The target was an HPt (histidine-containing phosphotransfer) domain-containing protein from Chryseolinea, possibly represented here by a single domain.

Target sequence: MKTKSNEVVSTITETAPDGSPLFIVLDEKRFLSFTGSNDGVMRATASAFIKHMPTMTQDLADAAWTDDRERVRAQLHKIKSAMGLFASPVFVKTMTVLESNIGALTRMEMVQSTSRIADTISLLREEVRYFLENLKSFVAK

Its site spanned a helical surface and neighbouring loops, where hydrophobic side chains lay among charged ones. The starting design, a 77-residue minibinder, met this site with two helices.

Starting design: DDPFEVAIEFLKEEIRSLIEELRKLVEKLENSSGEEARELIKEINKALRQIEKLRRVRRQVKRKEEEERRRRRRRRR

Computed backbone of the complex, before any changes:
């Protein structure tokens, strides 16, 4: 009898060969499509995202803490635009609905929501870094 | 089956379920306003928090799996 086949293993595992975590927020196929799988474009856009998102999420947190509703909305819009190259549609849509409803929230609700977004962006940033460090695994084979 | 692998797969399924729940909440919110919208945002925030928590737990399980594999090292039993 044959040992377990690669077909069965591939059906069970959607993780990278070394057991790395599944992408939760990152939509790697969409990112590959947008960049045409061009190595230079992928590296440049991913590196810029990794570099700049901590400042953008901190600016969001600062705006929320000071109850600056117009600035919160502007920062959410910027973050949504930045993550649109990387994130699966459900997370981009989450940003859209939060942006549209920020004015209806209490200050504490707004602070909580923006904190959850910062956590989501932090996760996405980790996923983008992992993807970038392991491009060969996702592009070639 | 390997108990680490079972736990990791279970956590993966739970995270996938939360993402589907998130999708449904977002769709509902698109047509909501006022108090209903605020309640949906609370649920969205809860789902996002749970996704992050489970992702952290899954990472910890994977780390423990690697430690156990090193300890078991076939050459030193």
């Amino acid at each position: 009898m044959k040992t377990k086949s690669n077909e069965v293993v591939s059906t069970i595992t959607e993780t990278a060969p070394d057991g790395s975590p599944l992408f939760i927020v990152l939509d790697e196929k969409r990112f590959l499509s947008f960049t045409g799988s061009n190595d230079g474009v992928m590296r440049a856009t991913a590196s810029a995202f990794i570099k700049h998102m901590p400042t953008m999420t901190q600016d969001l947190a600062d705006a929320a803490w000071t109850d600056d509703r117009e600035r919160v909305r502007a920062q959410l819009h910027k973050i949504k635009s930045a993550m649109g190259l990387f994130a699966s549609p459900v997370f981009v849509k989450t940003m859209t609905v939060l942006e549209s409803n920020i004015g209806a929230l209490t200050r504490m609700e707004m602070v909580q929501s923006t904190s959850r977004i910062a956590d989501t962006i932090s996760l996405l940033r980790e996923e983008v870094r992992y993807f970038l460090e392991n491009l060969k695994s996702f592009v070639a084979k | 089956d390997d108990p680490f692998e079972v736990a990791i797969e279970f956590l993966k399924e739970e995270i996938r379920s939360l993402i589907e729940e998130l999708r449904k909440l977002v769709e509902k919110l698109e047509n909501s306003s006022g108090e209903e919208a605020r309640e949906l945002i609370k649920e969205i925030n809860k789902a996002l928090r749970q996704i992050e928590k489970l992702r952290r737990v899954r990472r910890q399980v994977k780390r423990k799996e690697e430690e156990e594999r090193r300890r078991r090292r076939r050459r030193r039993r």

All structures and outcomes below were predicted by computation, and none was tested experimentally. Each round added substitutions to the baseline, the best design up to that point.

## Round 1

R23W, V26F, L48Q and R49D were predicted to make the binder bind worse. Binder Trp23 gained packing on target Val90 and Lys93, Phe26 kept valine's partners, and Asp49 paired with target Arg116. However, polar Gln48 lost leucine's packing on target Phe91 and Arg116, and the pose shifted, costing binder Ile15 and Leu22 their hydrophobic contacts. The baseline stood.

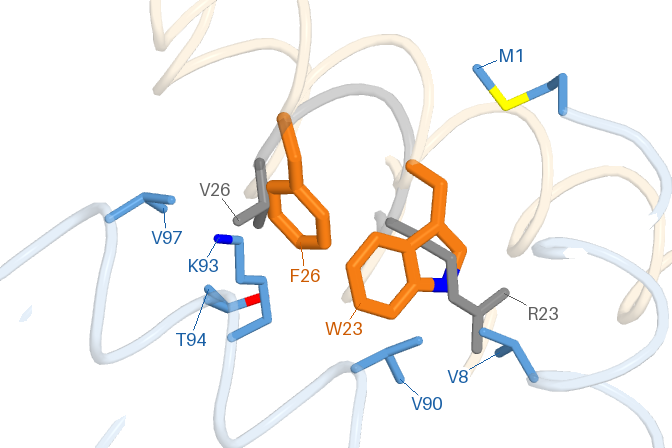
V26F and R23W near target Val90, Lys93, Thr94 and Val97, with old side chains gray, new ones orange and target residues blue. Each close-up shows one of several predicted models, with close polar atoms joined by dashes; a bond that most other predictions lack is treated as absent in the text.

## Round 2

I41T made predicted binding much weaker, and no reliable pose emerged. Binder Ile41, in helix 2, had rested on target Asn101 and Leu105. A smaller, more polar threonine may have filled that space inadequately in this particular background. It was not kept.

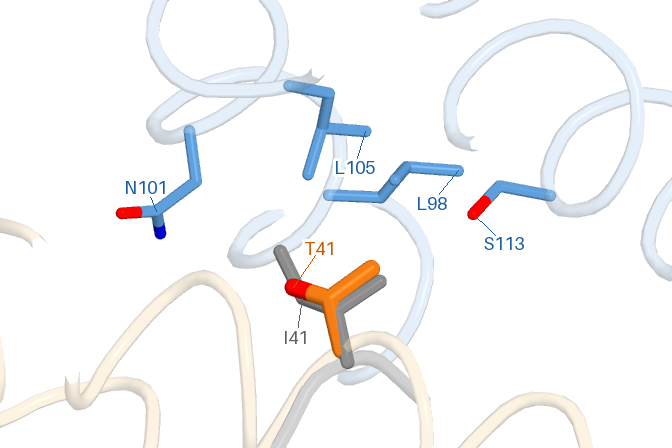
I41T overlaid on the baseline pose, near target Leu98, Asn101 and Leu105.

## Round 3

For R38W, N45W, R49Y and K62T, the prediction was worse binding. The binder's new tryptophans both reached target Leu98, and Tyr49 stayed against target Arg116, but the pose was different. Binder Arg38's salt bridge to target Glu109 and Asn45's hydrogen bond to target Ser113 were gone, and added bulk apparently did not compensate. The set was dropped.

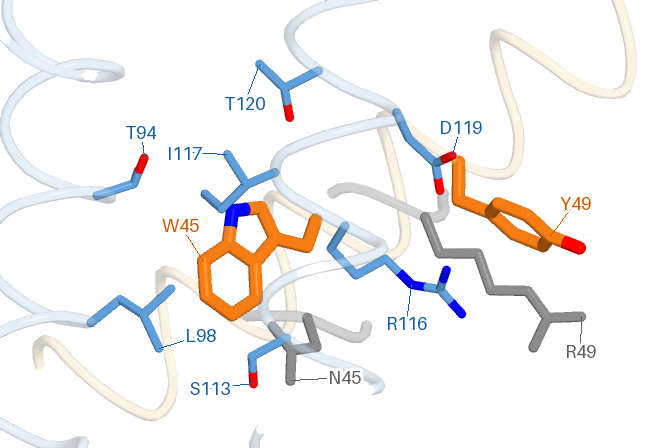
N45W and R49Y near target Leu98, Ser113 and Arg116.

## Round 4

I41L, K42H and R59H were predicted to make the design bind far worse, leaving its placement uncertain. Leucine changed the branching of the binder side chain facing target Leu105, while the histidines replaced positive charges near target Glu109 and Glu126. Their effects could not be separated, and none was adopted.

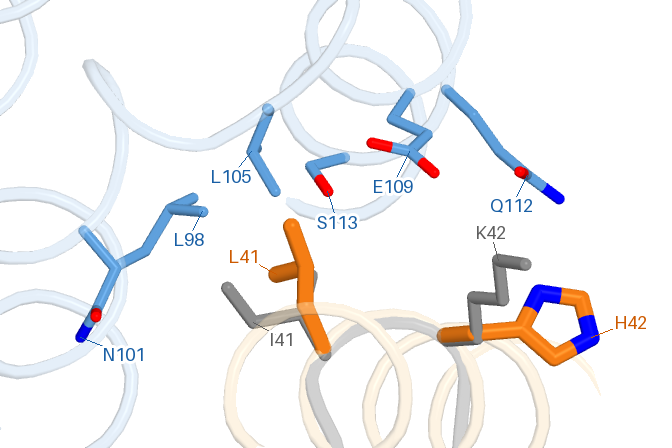
I41L and K42H overlaid on the baseline pose, near target Leu105 and Glu109.

## Round 5

E9V, L22N, R38K and I44K made computed binding much weaker, with no dependable pose. Binder Leu22, in helix 1, had lain on target Val90 and Phe91, a nonpolar patch probably ill suited to asparagine. Lysine also shortened the binder side chain bridging to target Glu109. The baseline remained.

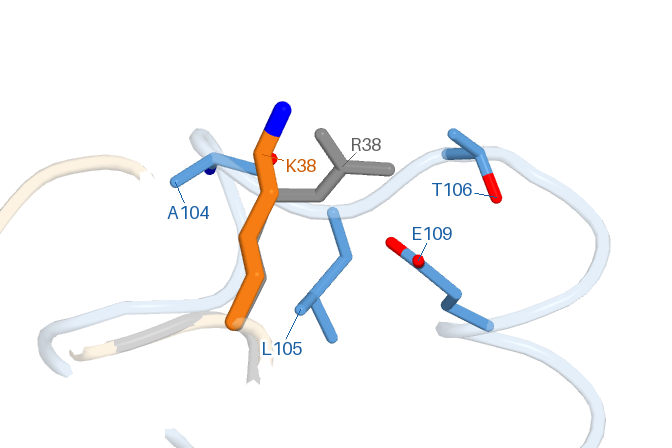
R38K overlaid on the baseline pose, near target Ala104, Leu105 and Glu109.

## Round 6

For I19F, K42L, R55K and R59K, far worse binding was expected, and the model could not place the binder confidently. Phenylalanine may have crowded target Phe91, which binder Ile19 had contacted. The lysines preserved charge but lacked the reach of the binder arginines paired with target Glu126. All were discarded.

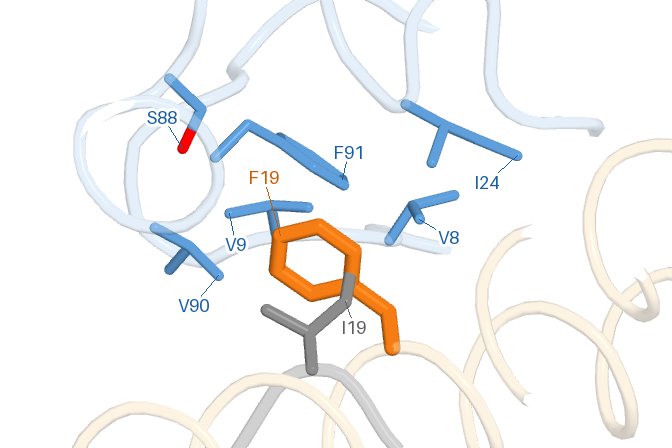
I19F near target Ile24, Val90 and Phe91.

## Round 7

R38H, L48R and K62P were predicted to make the binder bind far worse, without a trustworthy pose. Replacing binder Leu48 with arginine plausibly put a positive charge against target Phe91 and the like-charged Arg116. Histidine was unlikely to sustain the bridge to target Glu109, and proline could have disrupted helix 2. The baseline was unchanged.

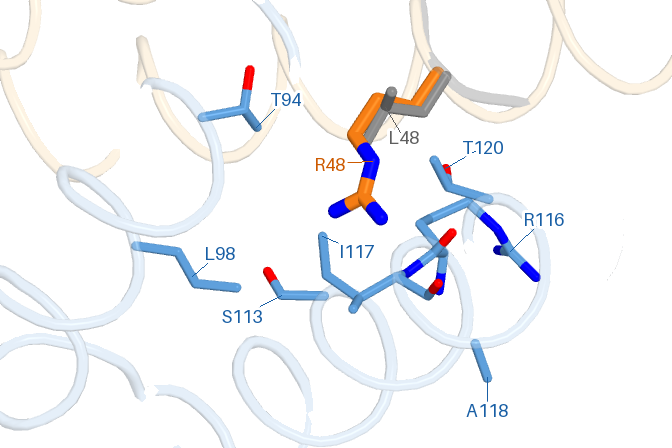
L48R overlaid on the baseline pose, near target Thr94, Leu98 and Arg116.

## Round 8

E5I, R59H and K62R made predicted binding stronger. Binder position 5 had no persistent target contact before or after, His59 gave up arginine's salt bridge to target Glu126, and Arg62 only grazed target Pro17. The pose shifted, but these contacts did not explain the gain. This variant became the baseline.

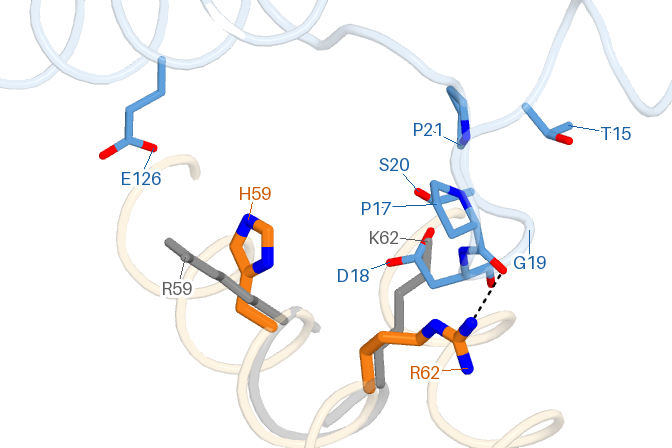
K62R and R59H near target Pro17, Gly19, Ser20 and Glu126.

## Round 9

For I19G, L22M and A37I, the prediction was far worse binding. Binder Met22 retained contact with target Val90 and Phe91, and Ile37 settled against target Asn101, while Gly19 lost isoleucine's light contacts. The pose moved, separating binder Val26 from target Thr94 and Val97, and binder Ile41 from target Leu98. Glycine may have loosened helix 1. The set was dropped.

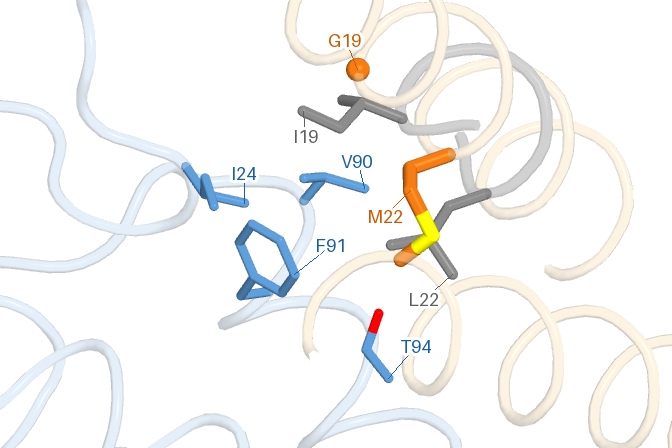
L22M and I19G near target Ile24, Val90 and Phe91.

## Round 10

I19V was predicted to leave the design binding about as well as before. In this baseline, binder Ile19 only brushed target Ile24 and Val90. Valine packed against target Phe91, and binder Arg23 gained contact with target Val90, suggesting that a smaller aliphatic residue fitted without adding much. The baseline stood.

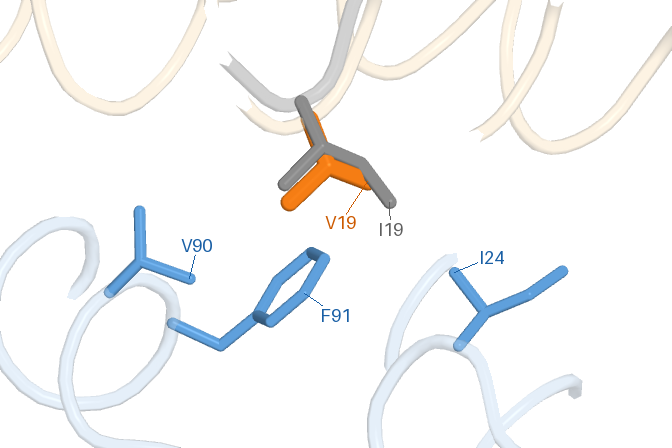
I19V near target Ile24, Val90 and Phe91.

## Round 11

L22K, E30W and R49I made modelled binding much weaker, and no reliable pose was found. Lysine in place of binder Leu22 would have brought a charge to target Val90 and Phe91, a plausible liability. The other substitutions altered binder contacts with target Val97 and Arg116, so the cause remained uncertain. None was kept.

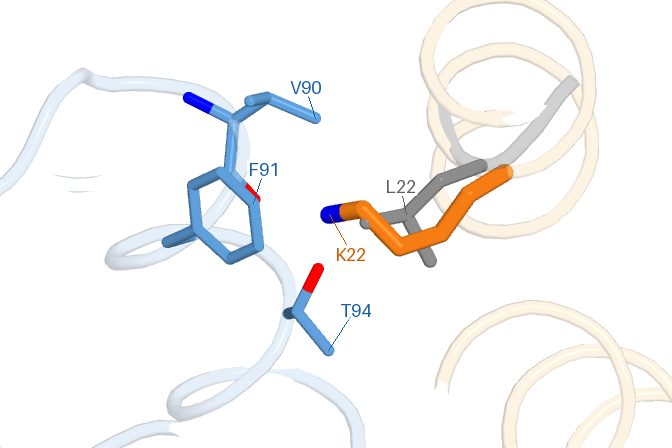
L22K overlaid on the baseline pose, near target Val90, Phe91 and Thr94.

## Round 12

For V26D, L48T and E52N, far worse binding was expected, with the pose unresolved. Binder Val26 had lain against target Lys93, Thr94 and Val97, and binder Leu48 against target Phe91 and Arg116. Making both polar probably weakened the hydrophobic face of each helix. The baseline remained.

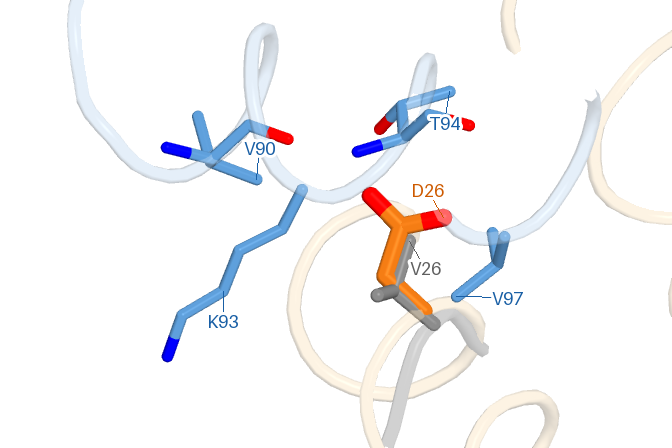
V26D overlaid on the baseline pose, near target Lys93, Thr94 and Val97.

## Round 13

R16G, V26A, E39K and N45D were predicted to make the binder bind far worse, with no dependable placement. Alanine trimmed the side chain facing target Val97, and aspartate charged the position hydrogen-bonded to target Ser113. Binder positions 16 and 39 had lacked stable contacts, although glycine could have destabilized helix 1. No single cause was isolated, and the set was dropped.

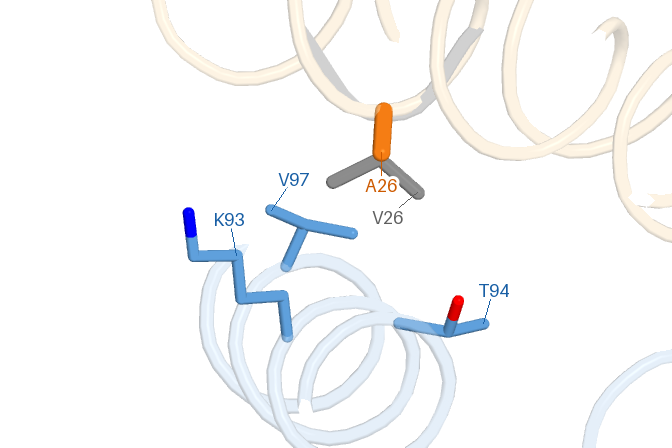
V26A overlaid on the baseline pose, near target Lys93, Thr94 and Val97.

## Round 14

R55Y made predicted binding stronger. Binder Arg55, in helix 2, had lain on target Ile24 and Leu123 and formed a salt bridge with Glu126. In a shifted pose, tyrosine kept that packing, extended it to target Glu126 and Glu127, and hydrogen-bonded to Glu126. A ring with a polar tip appeared to suit this boundary between hydrophobic and acidic surface. It was carried forward.

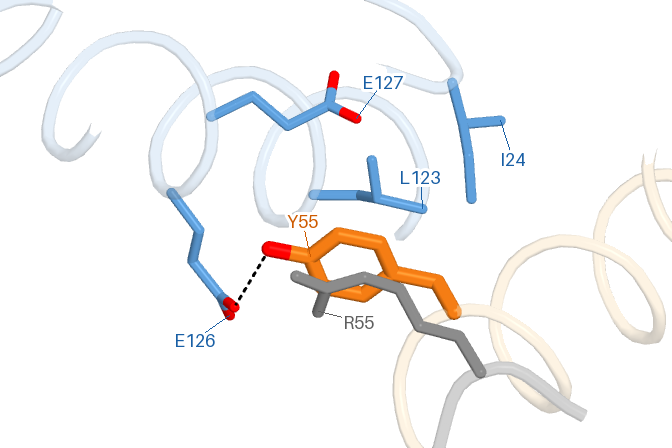
R55Y near target Ile24, Leu123, Glu126 and Glu127.

## Round 15

For R38G, K42E, R49Y and E52P, the prediction was worse binding. Binder Tyr49 and Pro52 removed like charges beside target Arg116 and Asp119, respectively, but Gly38 forfeited the salt bridge to target Glu109. As the pose shifted, binder Tyr55 left target Glu127, and binder Arg58 lost its hydrogen bond to the target Leu22 backbone. Glycine and proline may also have strained helix 2. The baseline stood.

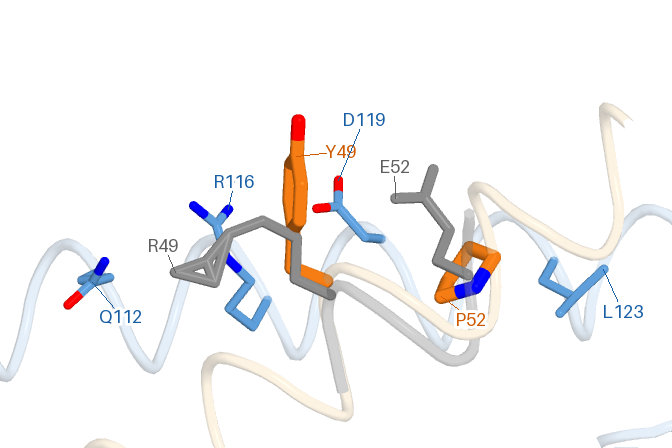
E52P and R49Y near target Arg116, Asp119 and Leu123.

## Round 16

I15L, V26A, I41T and E52T were predicted to make the design bind better. Binder Leu15 stayed on target Ile24, while Ala26 and Thr41 packed less than their predecessors. Binder Thr52 removed a negative charge beside target Asp119, which may have helped, and binder Ile19, Leu29 and Lys42 gained packing on target Val90, Asn101 and Glu109, respectively. All were adopted, including I41T, whose earlier cost evidently depended on context.

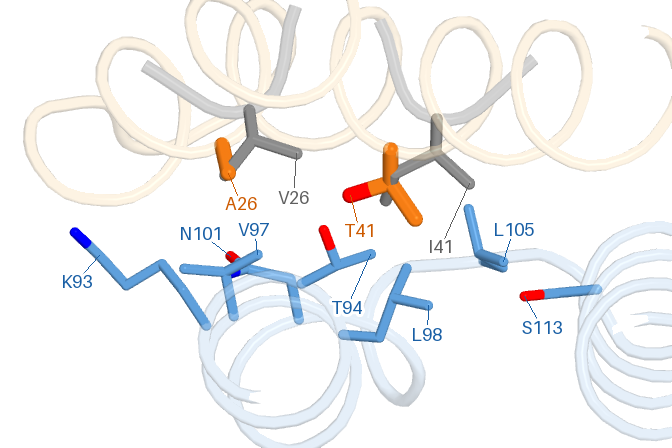
I41T and V26A near target Thr94, Val97, Leu98 and Leu105.

## Round 17

L29Y, R56H and R58Y made computed binding much weaker. Binder Tyr29 kept leucine's partners, and Tyr58 preserved the hydrogen bond to the target Leu22 backbone, but His56 lost arginine's salt bridge to target Glu126. The pose shifted, and packing on target Val90, Leu98 and Glu109 diminished. The lost bridge or the bulkier rings may have been responsible. None was kept.

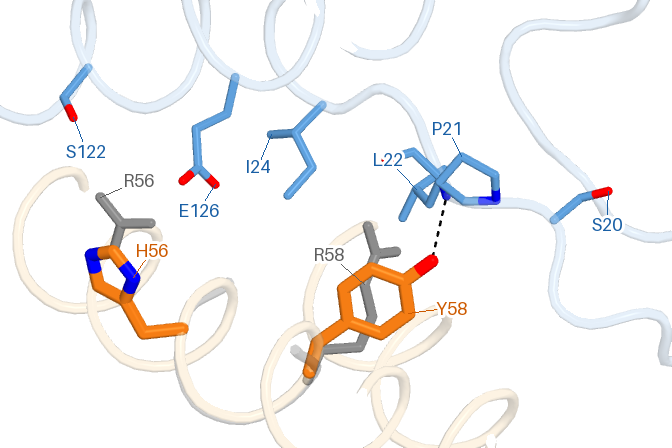
R58Y and R56H near target Leu22, Ile24, Ser122 and Glu126.

## Round 18

For I19V, R23G, T41V and H59E, better binding was expected. Binder Val19 added target Phe91 to its contact with Val90, and Val41, replacing threonine's hydroxyl with a methyl, reached target Leu98 as well as Leu105. Binder Gly23 only brushed target Val90, and position 59 remained without lasting contact. Improved hydrophobic packing plausibly contributed, and this variant became the baseline.

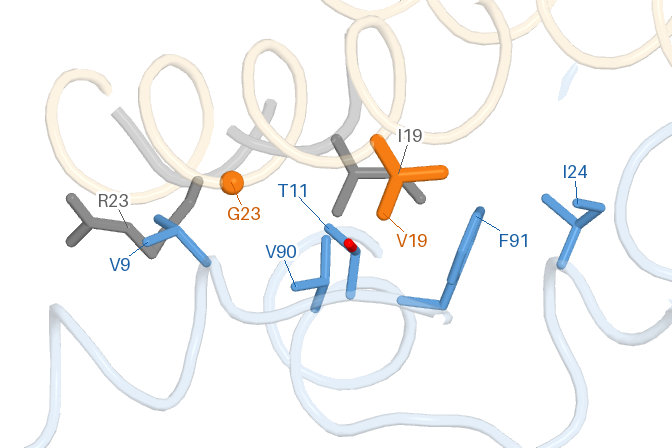
I19V and R23G near target Ile24, Val90 and Phe91.

## Round 19

R16A, E20D, E27D and Q60R were predicted to leave the binder binding about as well as before. Binder Ala16 lost arginine's contact with target Ile12, while Asp27 gained a salt bridge to target Lys93, possibly an even trade. Binder positions 20 and 60 still made no consistent contact. The baseline was retained.

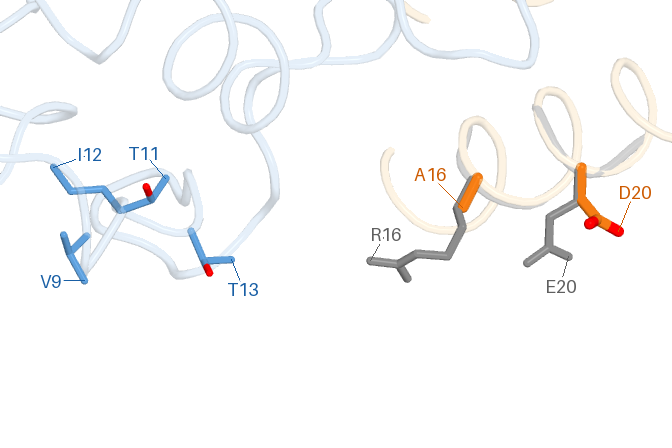
R16A and E20D near target Thr11, Ile12 and Thr13.

## Final design and target preferences

The best design came from round 18. It carried E5I, I15L, I19V, R23G, V26A, I41V, E52T, R55Y, R59E and K62R, had a confidently modelled interface, and was predicted to bind far better than the starting design.

Final design: DDPFIVAIEFLKEELRSLVEELGKLAEKLENSSGEEARELVKEINKALRQITKLYRVREQVRRKEEEERRRRRRRRR

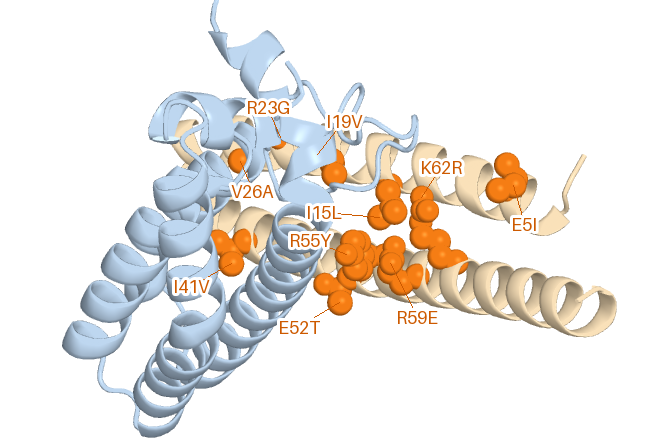
The final complex, with the target pale blue, the binder pale orange and side chains that differ from the start as orange spheres.

The predictions favored an aliphatic core: binder Leu15 on target Ile24, Val19 and Leu22 on target Val90 and Phe91, Leu29 on target Val97, Val41 and Ile44 on target Leu98, and Leu48 on target Phe91 and Arg116. Tyrosine at binder position 55, against target Ile24, Leu123 and Glu127, was the only substitution shown to help alone.

Around this core, they favored complementary polar groups. Binder Glu30 paired with target Lys93, Arg38 and Lys42 with target Glu109, and Arg56 with target Glu126. Binder Asn45 hydrogen-bonded to target Ser113, and Arg58 to the target Leu22 backbone, while neutral Thr52 sat against target Asp119.

The predictions disfavored variants with polar or charged residues at binder positions 22 and 48, replacements of Arg38, Asn45 or Arg56, or proline in helix 2. These trends came from combined substitutions and remained inferences, and the contrasting outcomes with I41T showed how much a side chain's value could depend on the rest of the design.